Researcher: The target is a nuclear transport factor 2 family protein from Flavobacterium: MRKLFLVGLIFTCQMITAQQAEVQKVIEDFFVAFHAKDTIKMKDFCDDKMILKIIEENKNQVFTESFSDLLRSIGTTPEDIKFQENILSYDIKIDGKLASVWAPYEFYVNGKLSHKGVDVFQLFYDEKQWKIISLIYNIR

The starting antibody Fv, numbered sequentially along its heavy (H:) and light (L:) chains, is: VH: QVQLQQPGAELVMPGASVKLSCKASGYTFSRYFIHWVKQRPGEGLEWIGEINMGRGGTNDNQKFKGKATLTVDKSSSTAYMQLSSLTSEDSAVYYCARTSRSFFFGQYMDYWGQGTSVTVSS VL: DIQMTQSPSSLSASLGGKVTITCKASQDIGIHLAWYQHKPGKGPRLLIHYDELLGPGIPSRFSGSGSGRDYSFSISNLEPVDIATYYCLQRKRGNTFGAGTKLELK

Modeller: Every structure and outcome here is computed, and none has been confirmed by experiment.

Researcher: Trial 1 makes three swaps: H:R31Y in CDR-H1, H:E50V in CDR-H2 and L:D51S in CDR-L2. Is predicted binding tighter or looser than at the start?

Modeller: Much looser. The old side chains form salt bridges with the target's Asp69, Lys59 and Lys112, respectively, and the variant cannot be placed reliably. Removing three charge pairs together may be too costly, though no single swap can be blamed.

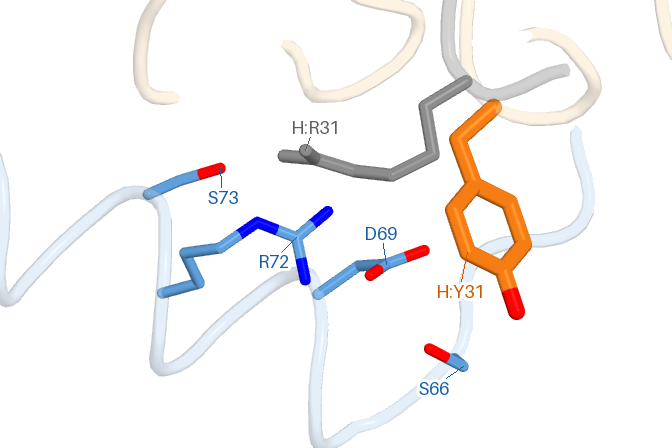
H:R31Y near Ser66, Asp69, Arg72 and Ser73, with the old side chain gray, the new one orange and target residues blue. Dashes in these pictures mark polar contacts in a single prediction; the text goes by what most predictions agree on, which may be fewer bonds.

Researcher: Unprefixed residues are the target's, then. What is the verdict on trial 2, H:R31V with L:R93S in CDR-L3?

Modeller: Neutral in the prediction, so the start remains the current lead. H:Val31 still rests against Asp69, giving up the salt bridge but also escaping the like charge of Arg72, which may even things out. L:Ser93 only brushes Asn58, as the arginine does.

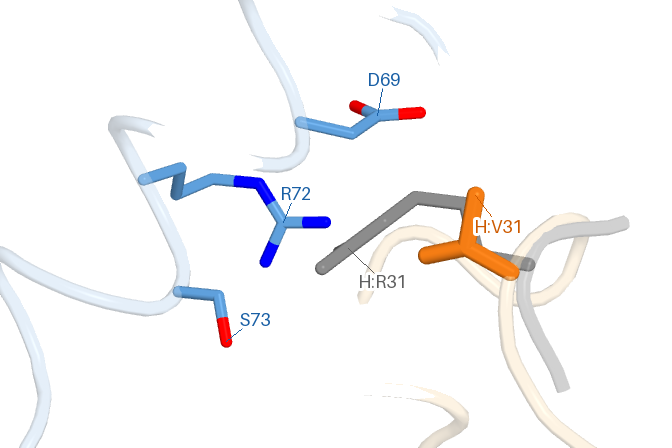
H:R31V near Asp69, Arg72 and Ser73.

Researcher: Does trial 3, H:F103H and H:F104M in CDR-H3 with L:L53D in CDR-L2, give a better binder?

Modeller: No, a poorer one is predicted. H:Phe103 lies against Leu70, whereas histidine turns to Ile54 and Phe63 and hydrogen-bonds to Glu56. H:Met104 keeps Phe34 and Phe107 and adds Leu70 and Ile74. L:Asp53 gives up the leucine's contact with Ile81 and pairs with Lys112, while L:Asp51 loses that pairing. The new contacts apparently fail to repay those displaced.

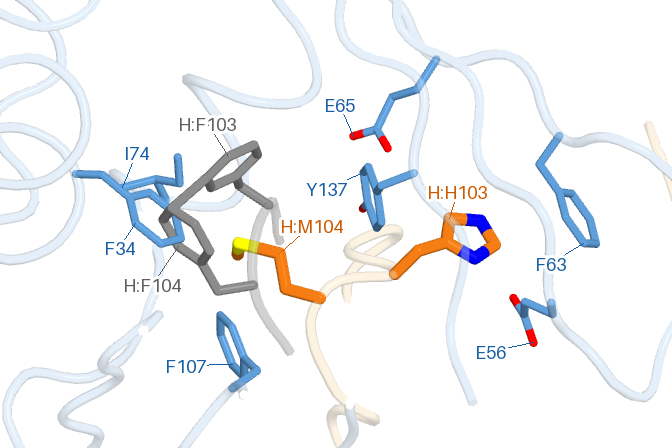
H:F103H and H:F104M near Phe34, Glu56, Phe63 and Phe107, with the old binder laid onto the new pose.

Researcher: Trial 4 pairs L:I31L in CDR-L1 with L:G94L in CDR-L3. Tighter or looser?

Modeller: Looser, as modelled. L:Ile31 fits against Val109, Lys112 and Ser114. Leucine, equal in size but branched differently, misses Lys112, and neighbouring L:His32 stops packing against Ser114. Position 94 only grazes Asn58 either way. Shape at position 31 may matter, although that swap is not isolated.

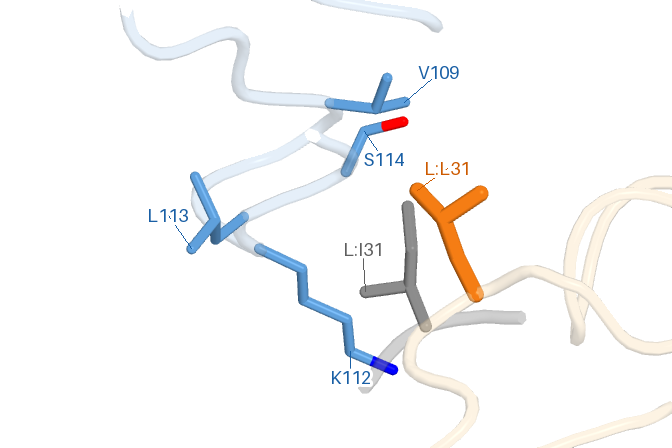
L:I31L near Val109, Lys112, Leu113 and Ser114.

Researcher: Your verdict on trial 5, H:E50W, H:Q107S in CDR-H3 and L:I31H?

Modeller: Predicted to be strongly detrimental, with no dependable pose. H:Gln107 has no steady contact to lose, but the other swaps put rings in place of the Lys59 salt bridge and the isoleucine's packing. Crowding is a plausible cause.

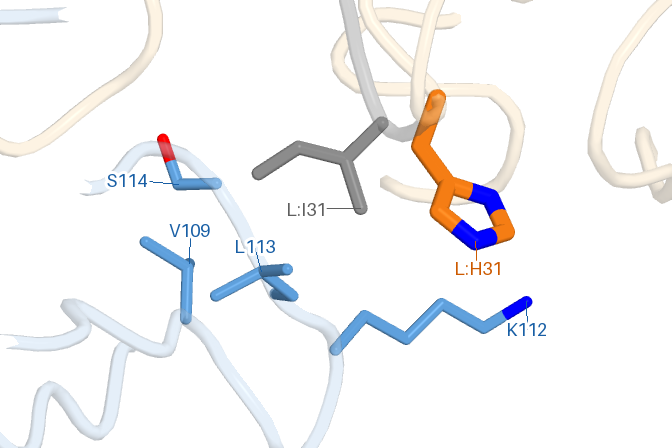
L:I31H near Val109, Lys112, Leu113 and Ser114.

Researcher: Is trial 6, H:G57Q in CDR-H2, H:S102H in CDR-H3 and L:I31F, an improvement?

Modeller: No, the prediction is poorer. H:Gly57 is only just in reach of Gln61, and H:Ser102 of Glu65 and Ser73. All three swaps add bulk, but the pose is too uncertain to show which causes trouble.

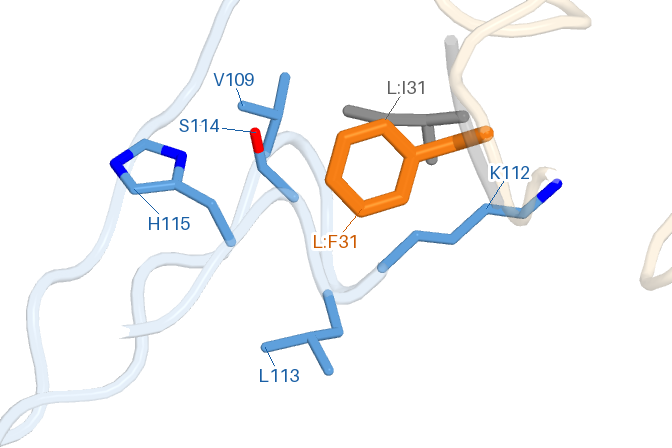
L:I31F near Val109, Lys112 and Ser114, with the variant laid onto the earlier design's pose.

Researcher: Trial 7 brings H:F33Y in CDR-H1 and H:G57K. Which way does affinity go?

Modeller: Predicted binding is tighter, and this becomes the current lead. H:Phe33 packs against Phe63, whereas tyrosine, with its added hydroxyl, hydrogen-bonds to Glu56 on a target strand. H:Lys57 only skims Gln61. H:Phe104 also gains Ser73 and Phe83, while H:Arg31 lets go of Asp69. The hydrogen bond is an appealing explanation, but the swaps share the credit.

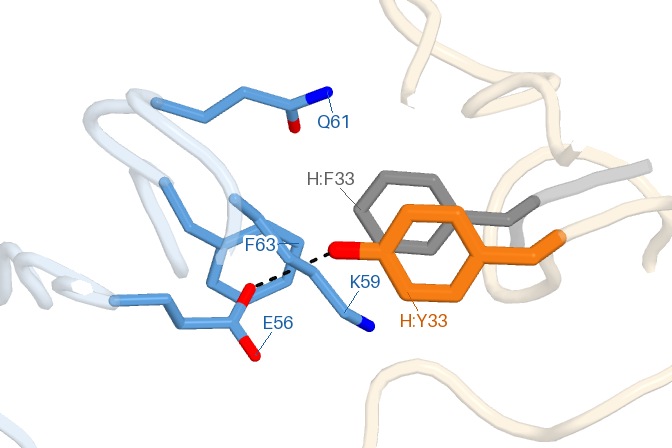
H:F33Y near Glu56, Lys59, Gln61 and Phe63.

Researcher: What is the verdict on trial 8, H:R55N in CDR-H2, H:S100A in CDR-H3 and L:H32N in CDR-L1?

Modeller: Detrimental, by the prediction. H:Arg55 hydrogen-bonds to the Val62 backbone, a link the shorter asparagine lacks. L:Asn32 keeps the bond to Ser114's backbone but loses the histidine's packing there. Position 100 makes no lasting contact. Shortening two contacting side chains may explain the decline.

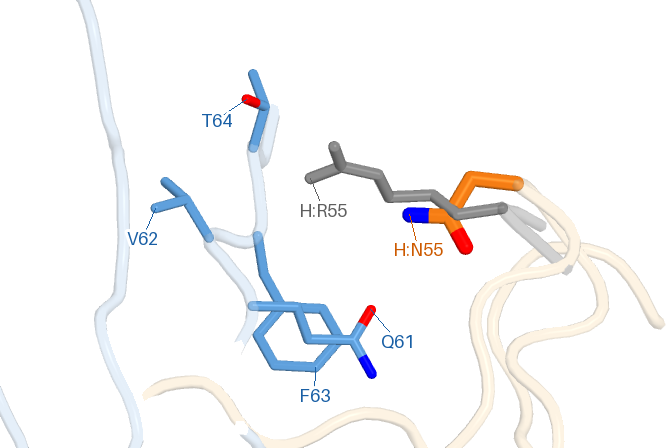
H:R55N near Gln61, Val62, Phe63 and Thr64.

Researcher: Does trial 9, H:N59E in CDR-H2, H:F105L in CDR-H3 and L:K92T in CDR-L3, beat the current lead?

Modeller: No, it is expected to bind more weakly. H:Glu59 lies against Lys59 like the asparagine, without forming a salt bridge, and L:Thr92 keeps the backbone bond to Asn58. H:Leu105 exchanges Thr77, Pro78 and Ile81 for Phe83 and Phe107, while H:Phe103 trades Glu56 and Ile139 for Glu65. These exchanges reveal no clear cause.

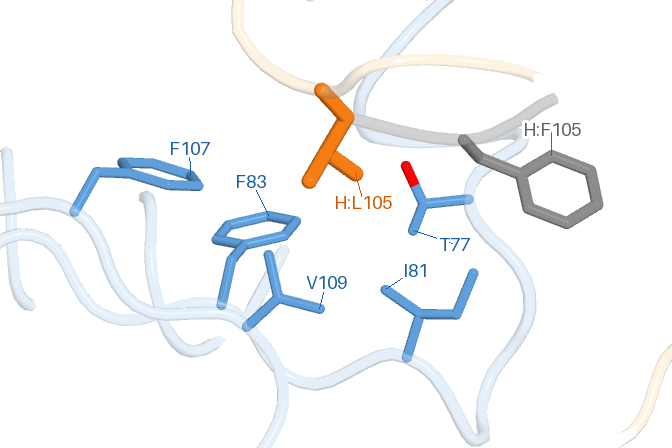
H:F105L near Thr77, Ile81, Phe83 and Phe107, with the old binder laid onto the new pose.

Researcher: Trial 10 combines H:F104K and H:G106I in CDR-H3 with L:G30L in CDR-L1. Tighter or looser?

Modeller: Tighter in the prediction, so all three carry forward. H:Phe104 sits among mostly hydrophobic residues, including Phe34, Leu70, Ile74 and Phe107. In a shifted pose, lysine still lies along Phe34 and Phe107, but forms salt bridges with Glu85 and Asp119 and backbone hydrogen bonds with His115 and Tyr137. Its greasy stem and charged tip seem to suit an aromatic site with acids within reach. Where the glycines have no steady contact, H:Ile106 lightly touches Ser114, His115 and Ile139, and L:Leu30 grazes Leu113 and Ser114. Lysine's own share is unknown.

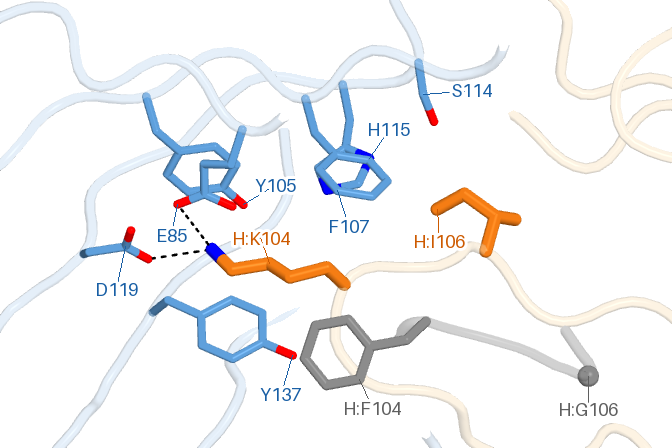
H:F104K and H:G106I near Glu85, Phe107, His115, Asp119 and Tyr137, with the old binder laid onto the new pose.

Researcher: And the verdict on trial 11, H:E50I with L:K92Y and L:R93P?

Modeller: Predicted to be beneficial, making this the current lead. H:Ile50 replaces the Lys59 salt bridge with packing, so that charge pair is dispensable here. L:Tyr92 trades a backbone bond to Asn58 for packing against Asn58 and Arg140, and L:Pro93 settles against Asn58, which the arginine hardly reaches. Closer fit to this target loop, and less positive charge near Arg140, may both help.

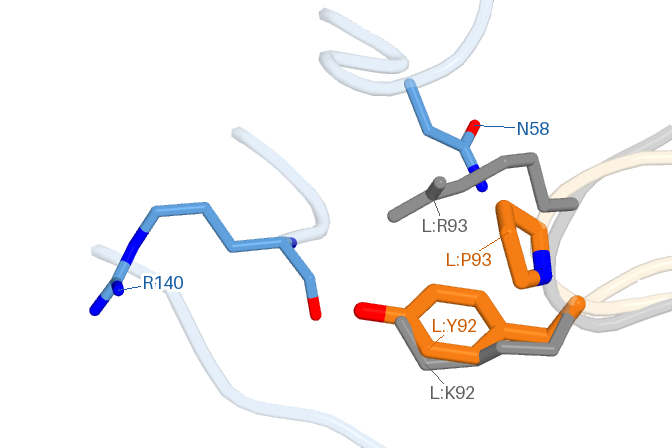
L:K92Y and L:R93P near Asn58 and Arg140.

Researcher: Is trial 12, H:S30P in CDR-H1, H:R55S and H:F105L, a better binder?

Modeller: No, they are predicted to be on par, and the current lead stays. Position 30 has no stable contact either way. H:Ser55 loses Val62 but avoids the like charge of Lys53. H:Phe105 now touches Ile81, Phe83, Phe107 and Val109, of which leucine keeps only Ile81. New light-chain contacts with Ile81, Val109 and Leu113 may compensate.

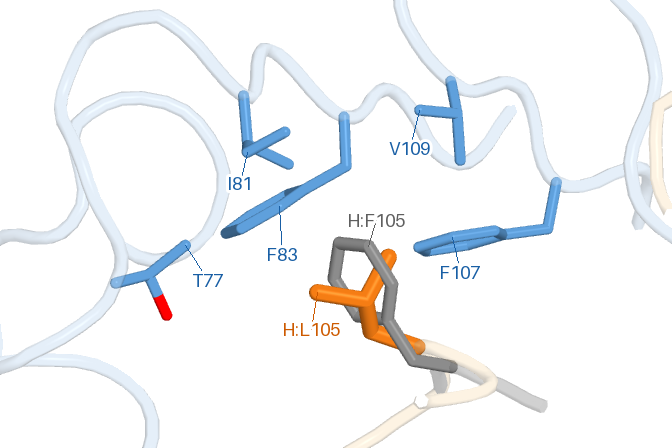
H:F105L near Ile81, Phe83, Phe107 and Val109.

Researcher: Does trial 13, H:K57R with H:F105G, tighten or loosen binding?

Modeller: It loosens predicted binding greatly. In the current lead, H:Lys57 lies against Asn60 and Gln61, with a backbone bond to the latter, whereas arginine scarcely reaches Gln61. Glycine abandons the hydrophobic patch under H:Phe105, and the pose shifts. Losing that side chain, and making the loop more flexible, are likely contributors.

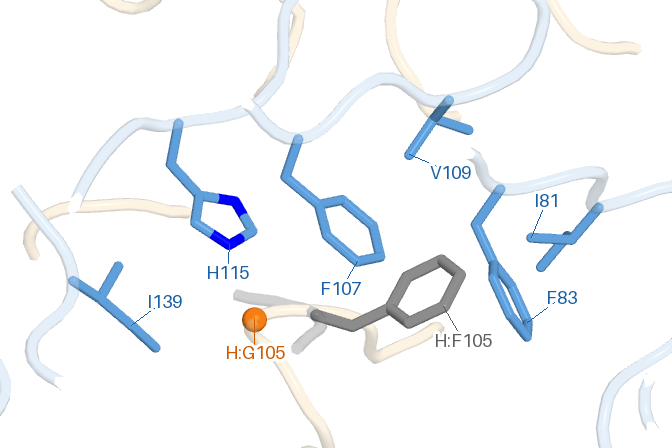
H:F105G near Ile81, Phe83, Phe107, Val109, His115 and Ile139.

Researcher: Verdict on trial 14, H:N52R and H:N59R in CDR-H2 with H:R101L in CDR-H3?

Modeller: Detrimental, as computed. Both asparagines hydrogen-bond to Gln61, with H:Asn52 also bonding to the Val62 backbone and H:Asn59 to that of Lys59. The arginines lose all these bonds. H:Arg52 takes over the Glu65 salt bridge from position 101, where leucine packs against Glu65 and Leu70 and makes a backbone bond to Ser73. Short amides seem better matched to this stretch of the target.

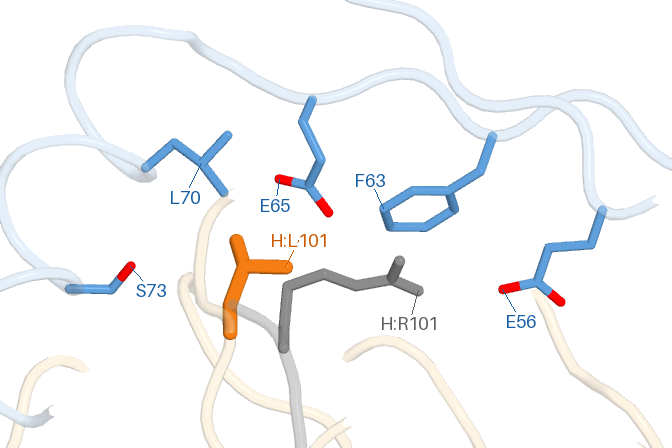
H:R101L near Phe63, Glu65, Leu70 and Ser73.

Researcher: Does trial 15, H:F105L with L:L30Y, improve on the current lead?

Modeller: No, predicted affinity is about equal, so neither swap is kept. H:Leu105 retains Ile81, Phe83 and Phe107, missing Val109, and L:Tyr30 turns a glancing touch on Leu113 into packing. Leucine appears to be an adequate substitute at 105 in this setting.

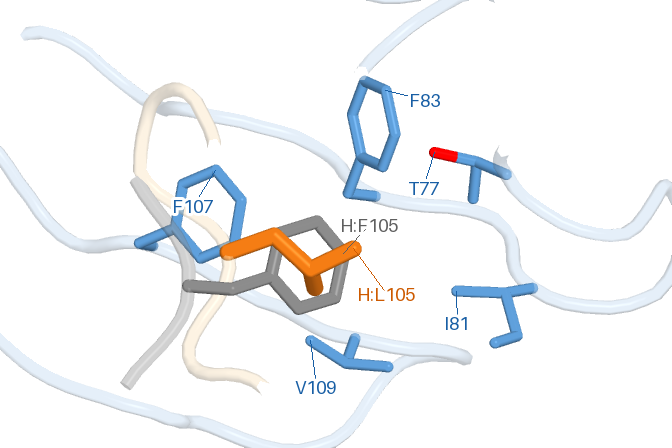
H:F105L near Ile81, Phe83, Phe107 and Val109.

Researcher: Trial 16 has H:Y33F, H:I106L and L:H32Y. Tighter or looser?

Modeller: Far looser in the prediction. H:Tyr33 bonds to Glu56 and nestles against Lys59, Gln61 and Phe63, and H:Ile106 packs against His115 and Ile139. In the shifted pose, neither replacement holds a steady contact. L:Tyr32 hydrogen-bonds to Ser114 but loses the histidine's packing. Conservative swaps can apparently unseat a close fit when combined.

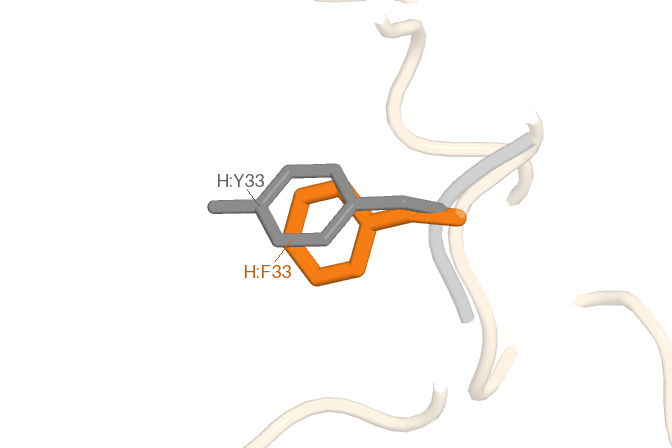
H:Y33F with the old binder laid onto the new pose and no target residue close enough to be drawn.

Researcher: What is the verdict on trial 17, H:Y32W in CDR-H1, H:Y33N and H:F103L?

Modeller: Strongly detrimental, as modelled. The pose moves, H:Trp32 loses the tyrosine's faint touch on Phe63, and H:Asn33 keeps none of its predecessor's contacts. H:Phe103 sits among Phe30, Phe34, Leu70, Ile74, Leu135 and Tyr137, whereas leucine ends up against Ile54 and Phe63. Removing two well-seated rings probably accounts for much of the loss.

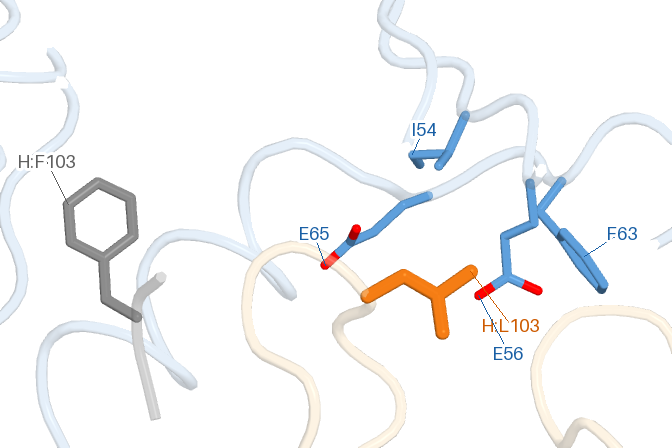
H:F103L near Ile54, Glu56, Phe63 and Glu65, with the old binder laid onto the new pose.

Researcher: Which design is best overall?

Modeller: The one from trial 11, which has a confidently modelled interface and is predicted to bind far better than the start. It carries H:F33Y, H:E50I, H:G57K, H:F104K, H:G106I, L:G30L, L:K92Y and L:R93P.

Its sequence is: VH: QVQLQQPGAELVMPGASVKLSCKASGYTFSRYYIHWVKQRPGEGLEWIGIINMGRGKTNDNQKFKGKATLTVDKSSSTAYMQLSSLTSEDSAVYYCARTSRSFKFIQYMDYWGQGTSVTVSS VL: DIQMTQSPSSLSASLGGKVTITCKASQDILIHLAWYQHKPGKGPRLLIHYDELLGPGIPSRFSGSGSGRDYSFSISNLEPVDIATYYCLQRYPGNTFGAGTKLELK

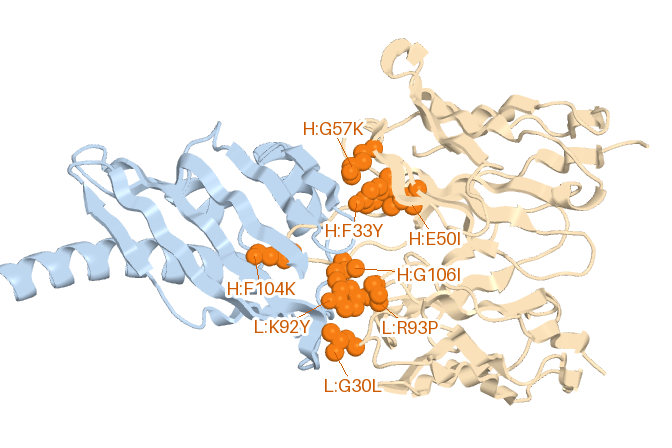
The whole final complex, with the target pale blue, the binder pale orange and side chains that differ from the start as orange spheres.

Researcher: What does this target want from a binder?

Modeller: The predictions favor a CDR-H3 that combines hydrophobic packing with a well-placed charge. That means phenylalanine at H:103 against the helical residues Phe30, Phe34, Leu70 and Ile74, lysine at H:104 reaching Glu85 and Asp119, phenylalanine or leucine at H:105 by Ile81, and isoleucine at H:106 against His115 and Ile139.

Along the target's stretch from Glu56 to Phe63, they favor tyrosine at H:33, asparagines at H:52 and H:59, isoleucine at H:50 and lysine at H:57. In the light chain, they favor L:Tyr92 and L:Pro93 by Asn58, L:Ile31 and the acidic L:Asp51 and L:Glu52 by Lys112, and L:His32 on Ser114. The arginines at H:31 and H:55 look more negotiable.

They argue against removing several salt bridges together, replacing L:Ile31 or H:Tyr33, putting arginines in place of the CDR-H2 asparagines, and stripping the ring from H:103 or the side chain from H:105. Every swap comes with others, so these preferences are inferred from combinations.